# Editing a nanobody against an ABM domain protein

The target was an ABM domain-containing protein from a Gammaproteobacteria bacterium. The site combined a helical surface, rich in aromatic and aliphatic side chains, with neighbouring strands and a loop.

Target sequence: MPEEDNLVAHFCTYKRWQLRDRDNLEALRKLVAEEIVPRYAILPGCQKLSLELIDESDAVLTIQVWDDRTTWETVLQSEAYARWFREYQPILELWDELAIFVDEWTADALGIDPPGQSD

Starting nanobody: EVQLLESGGGLVQAGDSLRLSCAASGRTSNLNAFGWFRQAPGKEREFVAAILTSDGSTYYADSVKGRFTISRDNAKNTVYLQMNSLKPEDTAIYYCAAQRALISVVVPDPERYAYWGQGTQVTVSS

A model of the two together, with the target as the first chain:
């Protein structure tokens, strides 16, 4: 049988940013790929962090995928995260020179696998 | 960087109300949460209230729920703490703080707040 229908498959966080300069995109991409992704990869339950350019704009979206909201909340409050966060400060400073925060939200990703499809 | 400046502290009697303000200046667009913390003499700094910039969600320490209200005027980059039914145990230096938007918000943990004001004294007499 296909997996049981789940209303919630995973938990996502979204942040939208405006590049301070269009030429900052490559620097931002490298910062995400080389510094940010590896640091999030060690956090338990963090499945993915991605960077998306919004259609023909100077805006980007950072997306984190977590196992579930409870895992995300637990990790953020952990002592391991506190130590991780202190080492993250130089990255925050570099980011702030490249992009301006616009908004953020969270969402539960709903299960939408087609019925009868081999997955 | 961001500068935060608190105002509105003072000496009041138990049962009175007081309104604190926190004016934020600088790169305030890169903030995703504002918080109020307080520190009484000889005690550790404790969480009081927070507000998210994204959707205006608010959070309160159990000791102040129903008495204190945090709010924000987005146009003025100002955060307020309305303190009603004040008690002597509310006596403390109150600090405004803010978190940077690149990281996820952790509301009660002062170590997650990158920017801090100098504090404003609130004294509640019996």
């Amino acid at each position: 049988m296909p997996e049981e229908d789940n209303l919630v498959a995973h938990f996502c966080t979204y942040k939208r940013w405006q590049l301070r300069d269009r030429d900052n995109l490559e620097a931002l991409r490298k910062l995400v790929a080389e510094e940010i992704v590896p640091r999030y990869a060690i956090l338990p339950g963090c499945q993915k962090l991605s960077l998306e350019l919004i259609d023909e704009s100077d805006a980007v979206l950072t997306i984190q995928v977590w196992d579930d909201r409870t895992t995300w909340e637990t990790v953020l409050q952990s002592e391991a995260y506190a130590r991780w966060f202190r080492e993250y400060q130089p990255i925050l400073e570099l980011w702030d020179e490249l992009a301006i925060f616009v908004d953020e939200w969270t969402a539960d990703a709903l299960g939408i696998d087609p019925p009868g499809q081999s997955d | 960087e961001v500068q935060l400046l608190e105002s509105g502290g003072g000496l009041v009697q138990a049962g009175d109300s007081l309104r604190l303000s926190c004016a934020a200046s600088g790169r305030t667009s890169n903030l995703n949460a504002f918080g109020w913390f307080r520190q009484a003499p000889g005690k550790e700094r404790e969480f009081v209230a927070a507000i998210l910039t994204s959707d205006g969600s608010t959070y309160y320490a159990d000791s102040v729920k129903g008495r204190f209200t945090i709010s924000r005027d987005n146009a003025k980059n100002t955060v307020y703490l309305q303190m009603n039914s004040l008690k002597p145990e509310d006596t403390a230096i109150y600090y405004c703080a803010a978190q940077r938007a690149l990281i996820s918000v952790v509301v009660p943990d002062p170590e997650r707040y990158a920017y801090w004001g100098q504090g404003t004294q609130v004294t509640v007499s019996s």

Binding was never measured, and every structure and effect described here is a computed prediction. Numbering runs sequentially along each chain, without an antibody scheme. Each round was compared with the parent sequence, meaning the best design up to then. Residues belong to the nanobody unless identified as the target's.

## CDR2 and the CDR3 contacts

Round 1 made S54→T in CDR2, with no appreciable change in predicted affinity. Serine had only grazed target E104, whereas threonine, with its extra methyl group, rested against target F101. Elsewhere, hydrogen bonds were both gained and lost. The edit was not kept.

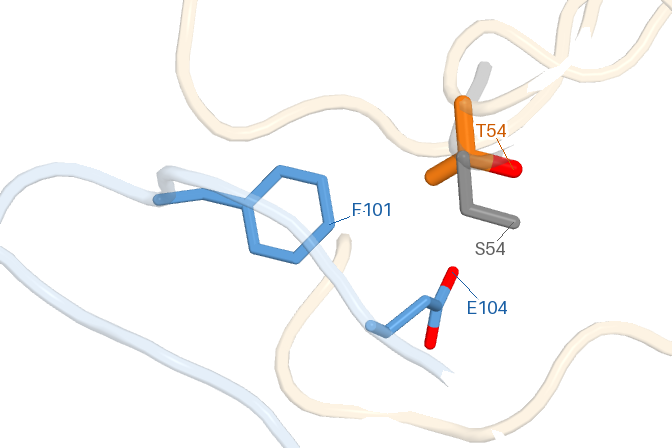
S54→T near target F101 and E104, with the old side chain in gray, the new one in orange and target residues in blue. Throughout, dashed lines are the polar contacts of just the one model drawn; the description keeps to bonds found in a majority of the models.

Round 2 tried L102→T in CDR3, which was expected to reduce affinity and was dropped. Leucine had nestled among target W17, Y88, L92 and W95, and the variant could not be placed reliably. A shorter, polar side chain probably served this hydrophobic pocket poorly.

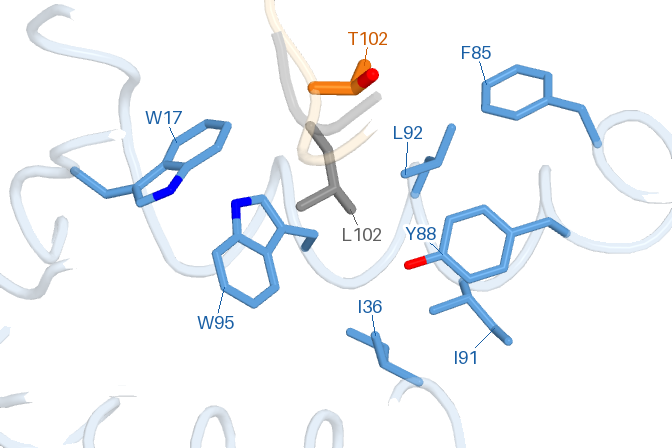
L102→T among target W17, Y88, L92 and W95.

In round 3, E111→Q left predicted affinity about the same. The neutral glutamine gave up a CDR3 salt bridge to target R86 and merely brushed target F85, suggesting that this charge pair contributed little. The parent sequence stood.

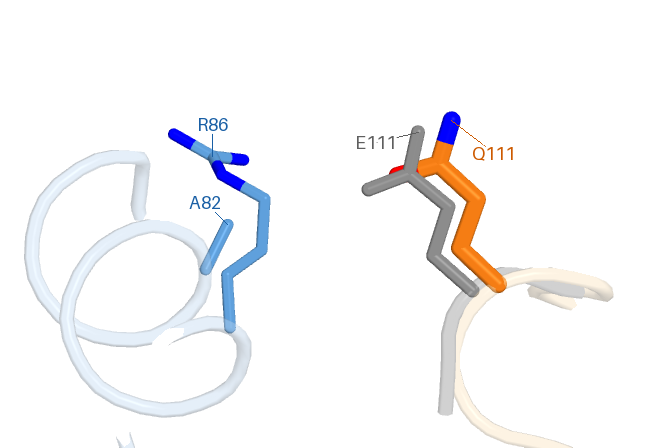
E111→Q beside target A82 and R86.

Round 4 introduced S104→P, and reduced affinity was expected. This CDR3 serine had lain against target W72 and L76, but no dependable pose emerged with proline. Its ring restricts the backbone and may have disturbed the loop's shape. Serine was retained.

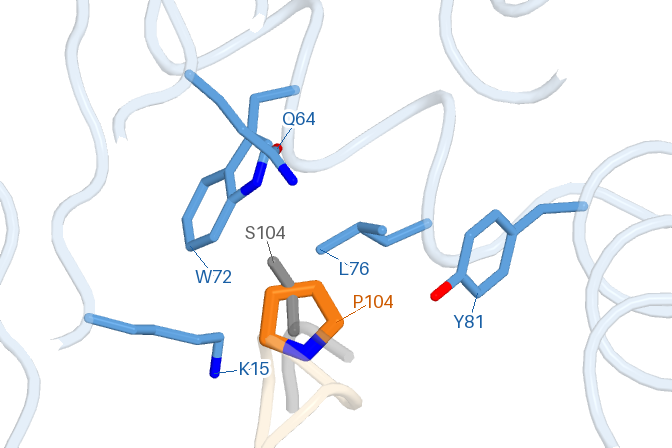
S104→P near target W72, L76 and Y81.

## CDR1 and the target's strands

Round 5 combined N32→T + S54→P, with little effect on expected affinity. In CDR1, threonine preserved the packing on target F101 but lost asparagine's hydrogen bond to target E104, while P54 only skimmed target F101. The nanobody shifted: A101 left target K15, W17 and F101, as I103 gained target W72 and L76 and V105 reached target Q77. These changes may have offset each other, and neither edit was kept.

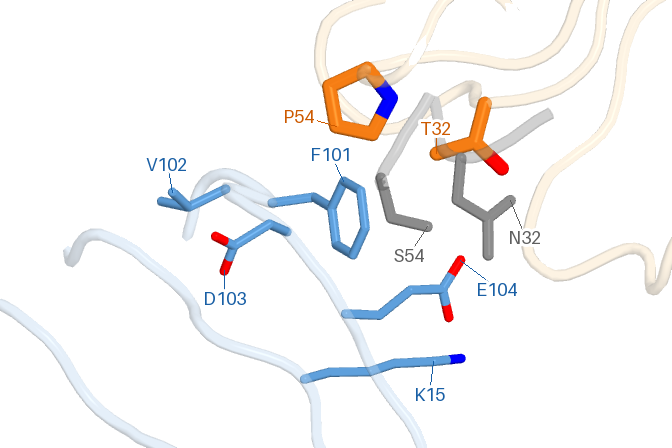
N32→T + S54→P alongside target F101 and E104.

The edit in round 6, S29→D, was expected to enhance affinity and joined the parent sequence. Serine had made only glancing contact with target I100 and F101. Aspartate formed a salt bridge with target R20, packed against target I100, and allowed a main-chain hydrogen bond with target F101. The negative charge plausibly helped secure CDR1 where R27 had been sitting close to the like-charged target R20.

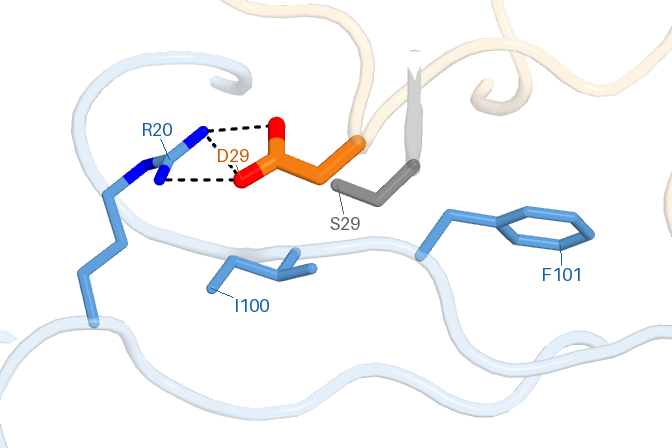
S29→D with target R20, I100 and F101.

## The pocket around target W17

Round 7 repeated L102→T on the new parent sequence, where it was expected to reduce affinity greatly. Leucine's packing against target W17, Y88, L92 and W95 again gave way to an uncertain pose. The added CDR1 contacts apparently could not compensate, and the edit was discarded.

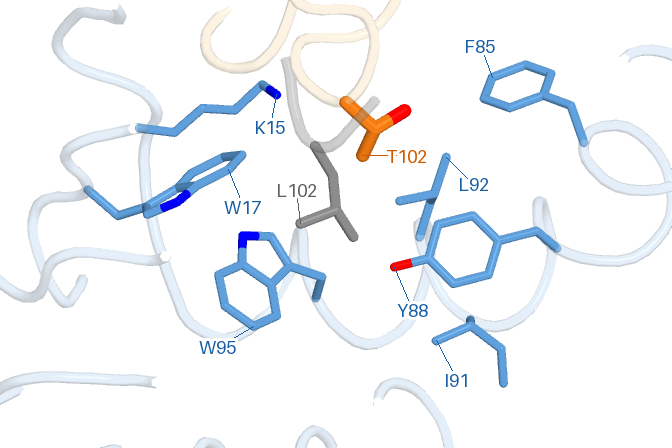
L102→T surrounded by target W17, Y88, L92 and W95.

Round 8 tested L102→G, which was expected to reduce affinity and was also dropped. Glycine offered no side chain to the pocket, and the complex had no trustworthy pose. Together with the threonine results, this pointed to a need for hydrophobic bulk here.

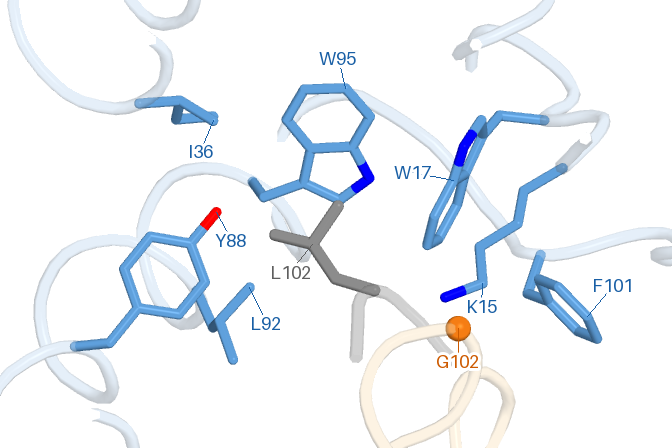
L102→G facing target W17, Y88, L92 and W95.

## The acidic patch around target D96

With S54→N + R100→Y in round 9, predicted affinity hardly moved. N54 packed on target D103 and hydrogen-bonded to the main chain of target E104. In CDR3, tyrosine stayed against target L92 and replaced arginine's salt bridge to target D96 with packing and hydrogen bonds. R27 picked up a salt bridge to that aspartate, although D29 also came near its like charge. The exchange seemed roughly even and was not adopted.

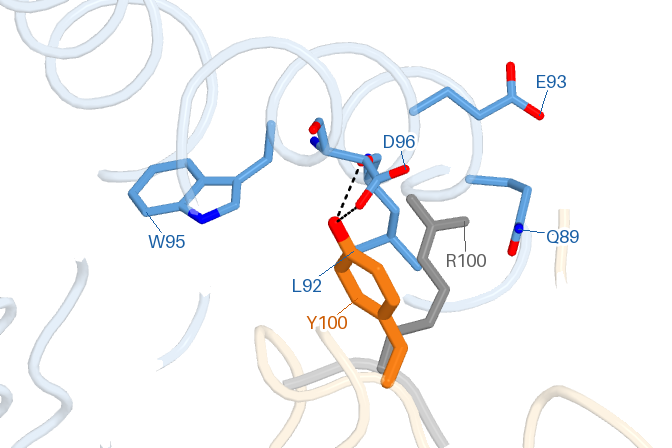
R100→Y beside target L92, E93 and D96.

Round 10 paired D29→E + R100→D, and expected affinity was essentially unchanged. E29 kept the salt bridge to target R20 and the contact with target I100, but lost the main-chain bond to target F101. D100 still touched target L92 while placing a negative charge near target D96. The contacts did not explain why this was tolerated, though arginine appeared dispensable in both rounds. Neither edit went forward.

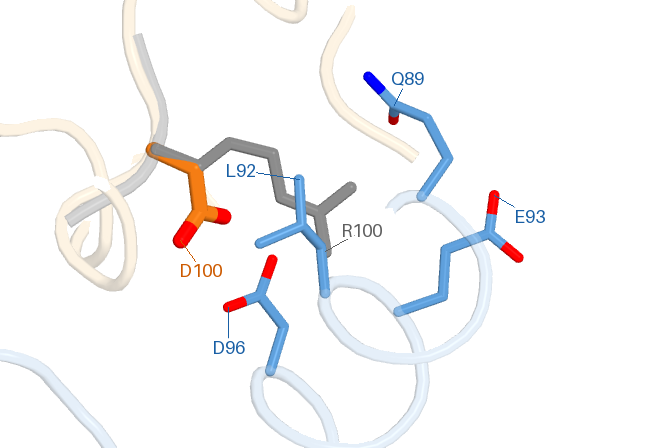
R100→D near target L92, E93 and D96.

## The helical face and the flanking loops

Round 11 brought V106→I + R112→F, a CDR3 pair expected to enhance affinity, and both entered the parent sequence. Isoleucine lay on target L76, as valine had. Phenylalanine gave up arginine's hydrogen bond to the main chain of target L76 and its contact with target A82, but remained against target Y81 and F85. An aromatic ring may have suited those aromatic neighbours better than a charged group, although the round did not separate the edits.

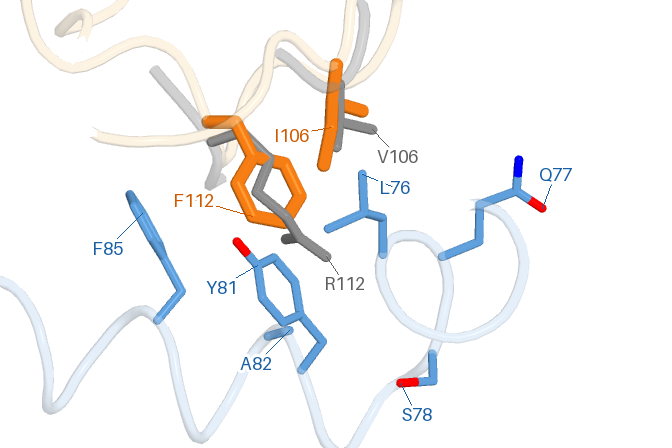
V106→I + R112→F against target L76, Y81 and F85.

For I103→K in round 12, a large reduction in affinity was expected, and the edit was rejected. Isoleucine had packed against target W84, F85 and Y88, with its main chain hydrogen-bonded to target K15. The lysine variant had no reliable pose. Burying a positive charge among aromatic rings, close to the target's own lysine, was the likely cost.

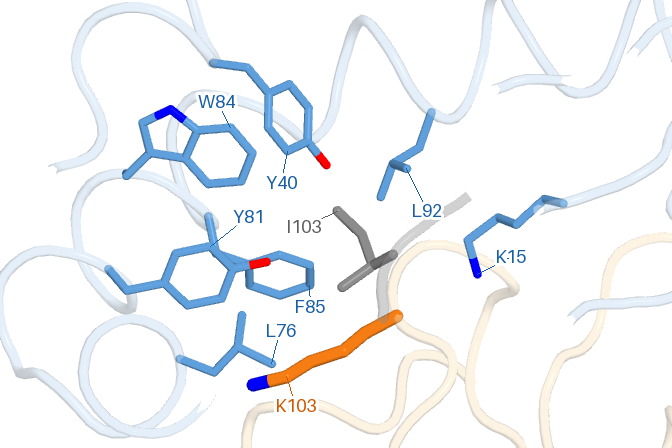
I103→K laid onto the earlier design's pose, near target K15, W84 and F85.

Round 13 made S54→Y + S104→G, which was expected to reduce affinity sharply. Tyrosine spread the contact at position 54 from target D103 to target F101 and E104 as well. Glycine left target W72 and L76 and only grazed target K15 and E104. CDR1 also suffered, as D29 lost its main-chain bond to target F101 and N32 lost target F101 and E104. The bulky ring could have displaced CDR1, or glycine could have loosened CDR3. Both edits were dropped, with their separate effects unresolved.

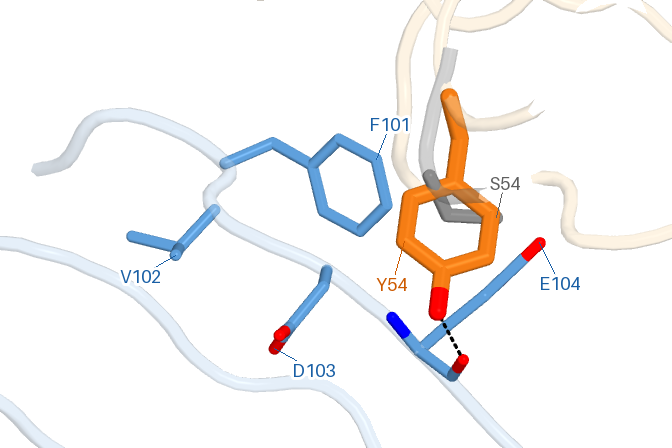
S54→Y alongside target F101, D103 and E104.

In round 14, A33→L in CDR1 was expected to enhance affinity greatly, and it was carried forward. Neither alanine nor leucine touched the target consistently. Elsewhere, R100 gained packing on target E93, and I106 on target Y81. These small additions did not account for so large an effect. Leucine may have filled space within the nanobody and steadied its binding loops.

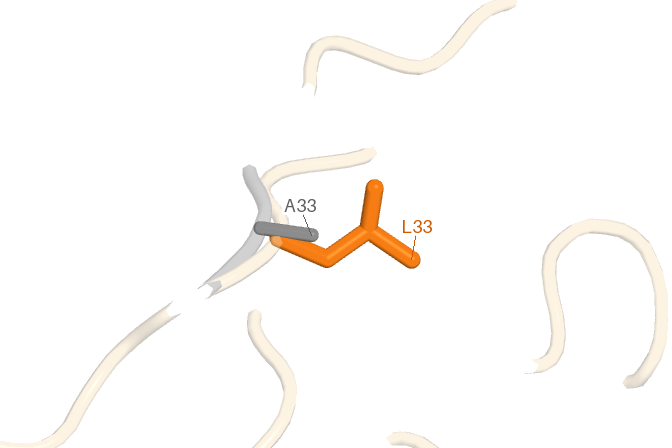
A33→L, with no target residue close enough to be drawn.

Round 15 combined D55→G + I106→V and left predicted affinity about level. Position 55 in CDR2 had no lasting target contact in either form. Valine held on to target L76 but lost target Y81, while S54 gained target F101 and S104 gained target W72. This hinted that F112 had mattered more than I106 in round 11, though the accompanying glycine prevented a clean comparison. The parent sequence was unchanged.

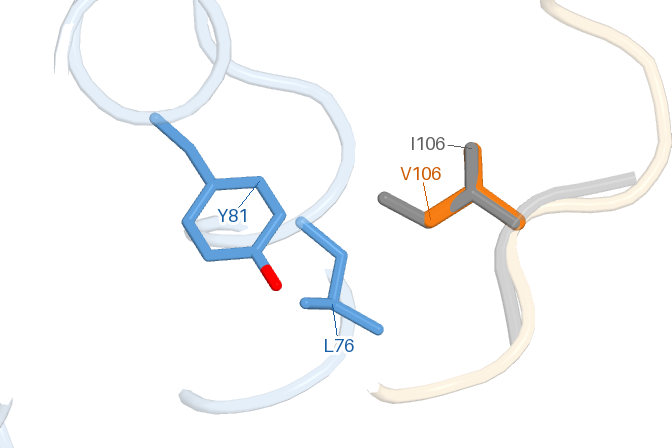
I106→V beside target L76 and Y81.

Round 16 tried N32→S + A101→P, for which greatly reduced affinity was expected. N32 had packed on target F101 and hydrogen-bonded to target E104. In CDR3, A101 had touched target W17 and F101 and bonded through its main chain to target K15. The variant could not be placed with confidence. Proline may have distorted the backbone leading into L102, but the shorter side chain at position 32 could also have contributed. Neither edit was retained.

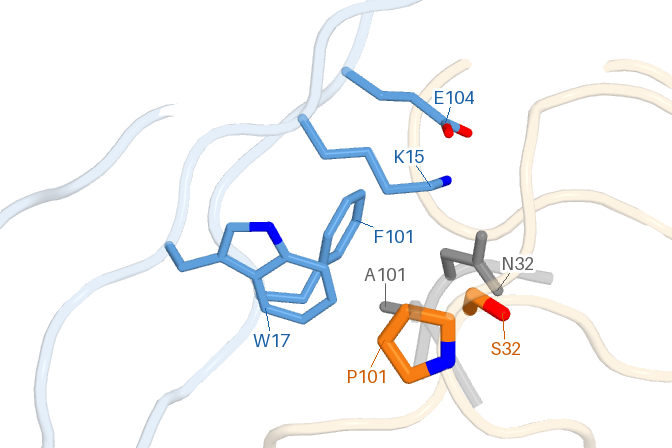
N32→S + A101→P near target K15, W17, F101 and E104.

## What the target wants from a binder

The best design carried S29→D + A33→L + V106→I + R112→F. It was expected to have much higher affinity than the starting nanobody, although its modelled interface was only moderately confident.

Final nanobody: EVQLLESGGGLVQAGDSLRLSCAASGRTDNLNLFGWFRQAPGKEREFVAAILTSDGSTYYADSVKGRFTISRDNAKNTVYLQMNSLKPEDTAIYYCAAQRALISVIVPDPEFYAYWGQGTQVTVSS

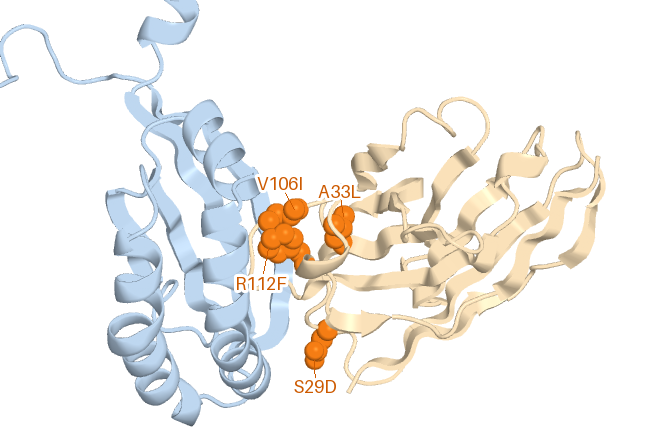
The whole final complex, with the target in pale blue, the nanobody in pale orange and side chains that differ from the start as orange spheres.

The predictions favored a hydrophobic CDR3 core, with L102 filling the pocket of target W17, Y88, L92 and W95, and I103 against target F85 and Y88. Around that core, they favored keeping A101 and S104, and placing an aliphatic residue at 106 with phenylalanine at 112 over target L76, Y81 and F85.

In CDR1, they favored an acidic residue at 29 opposite target R20, and leucine at 33 despite its lack of steady target contact. N30 held target D96 and the adjoining strand but was never varied. The salt bridges from R100 and E111 appeared negotiable, and extra contacts from position 54 brought no predicted gain.

The predictions argued against shrinking L102, putting lysine at 103 or placing proline at 104. The pairs S54→Y + S104→G and N32→S + A101→P were also strongly disfavored, without showing which member was responsible.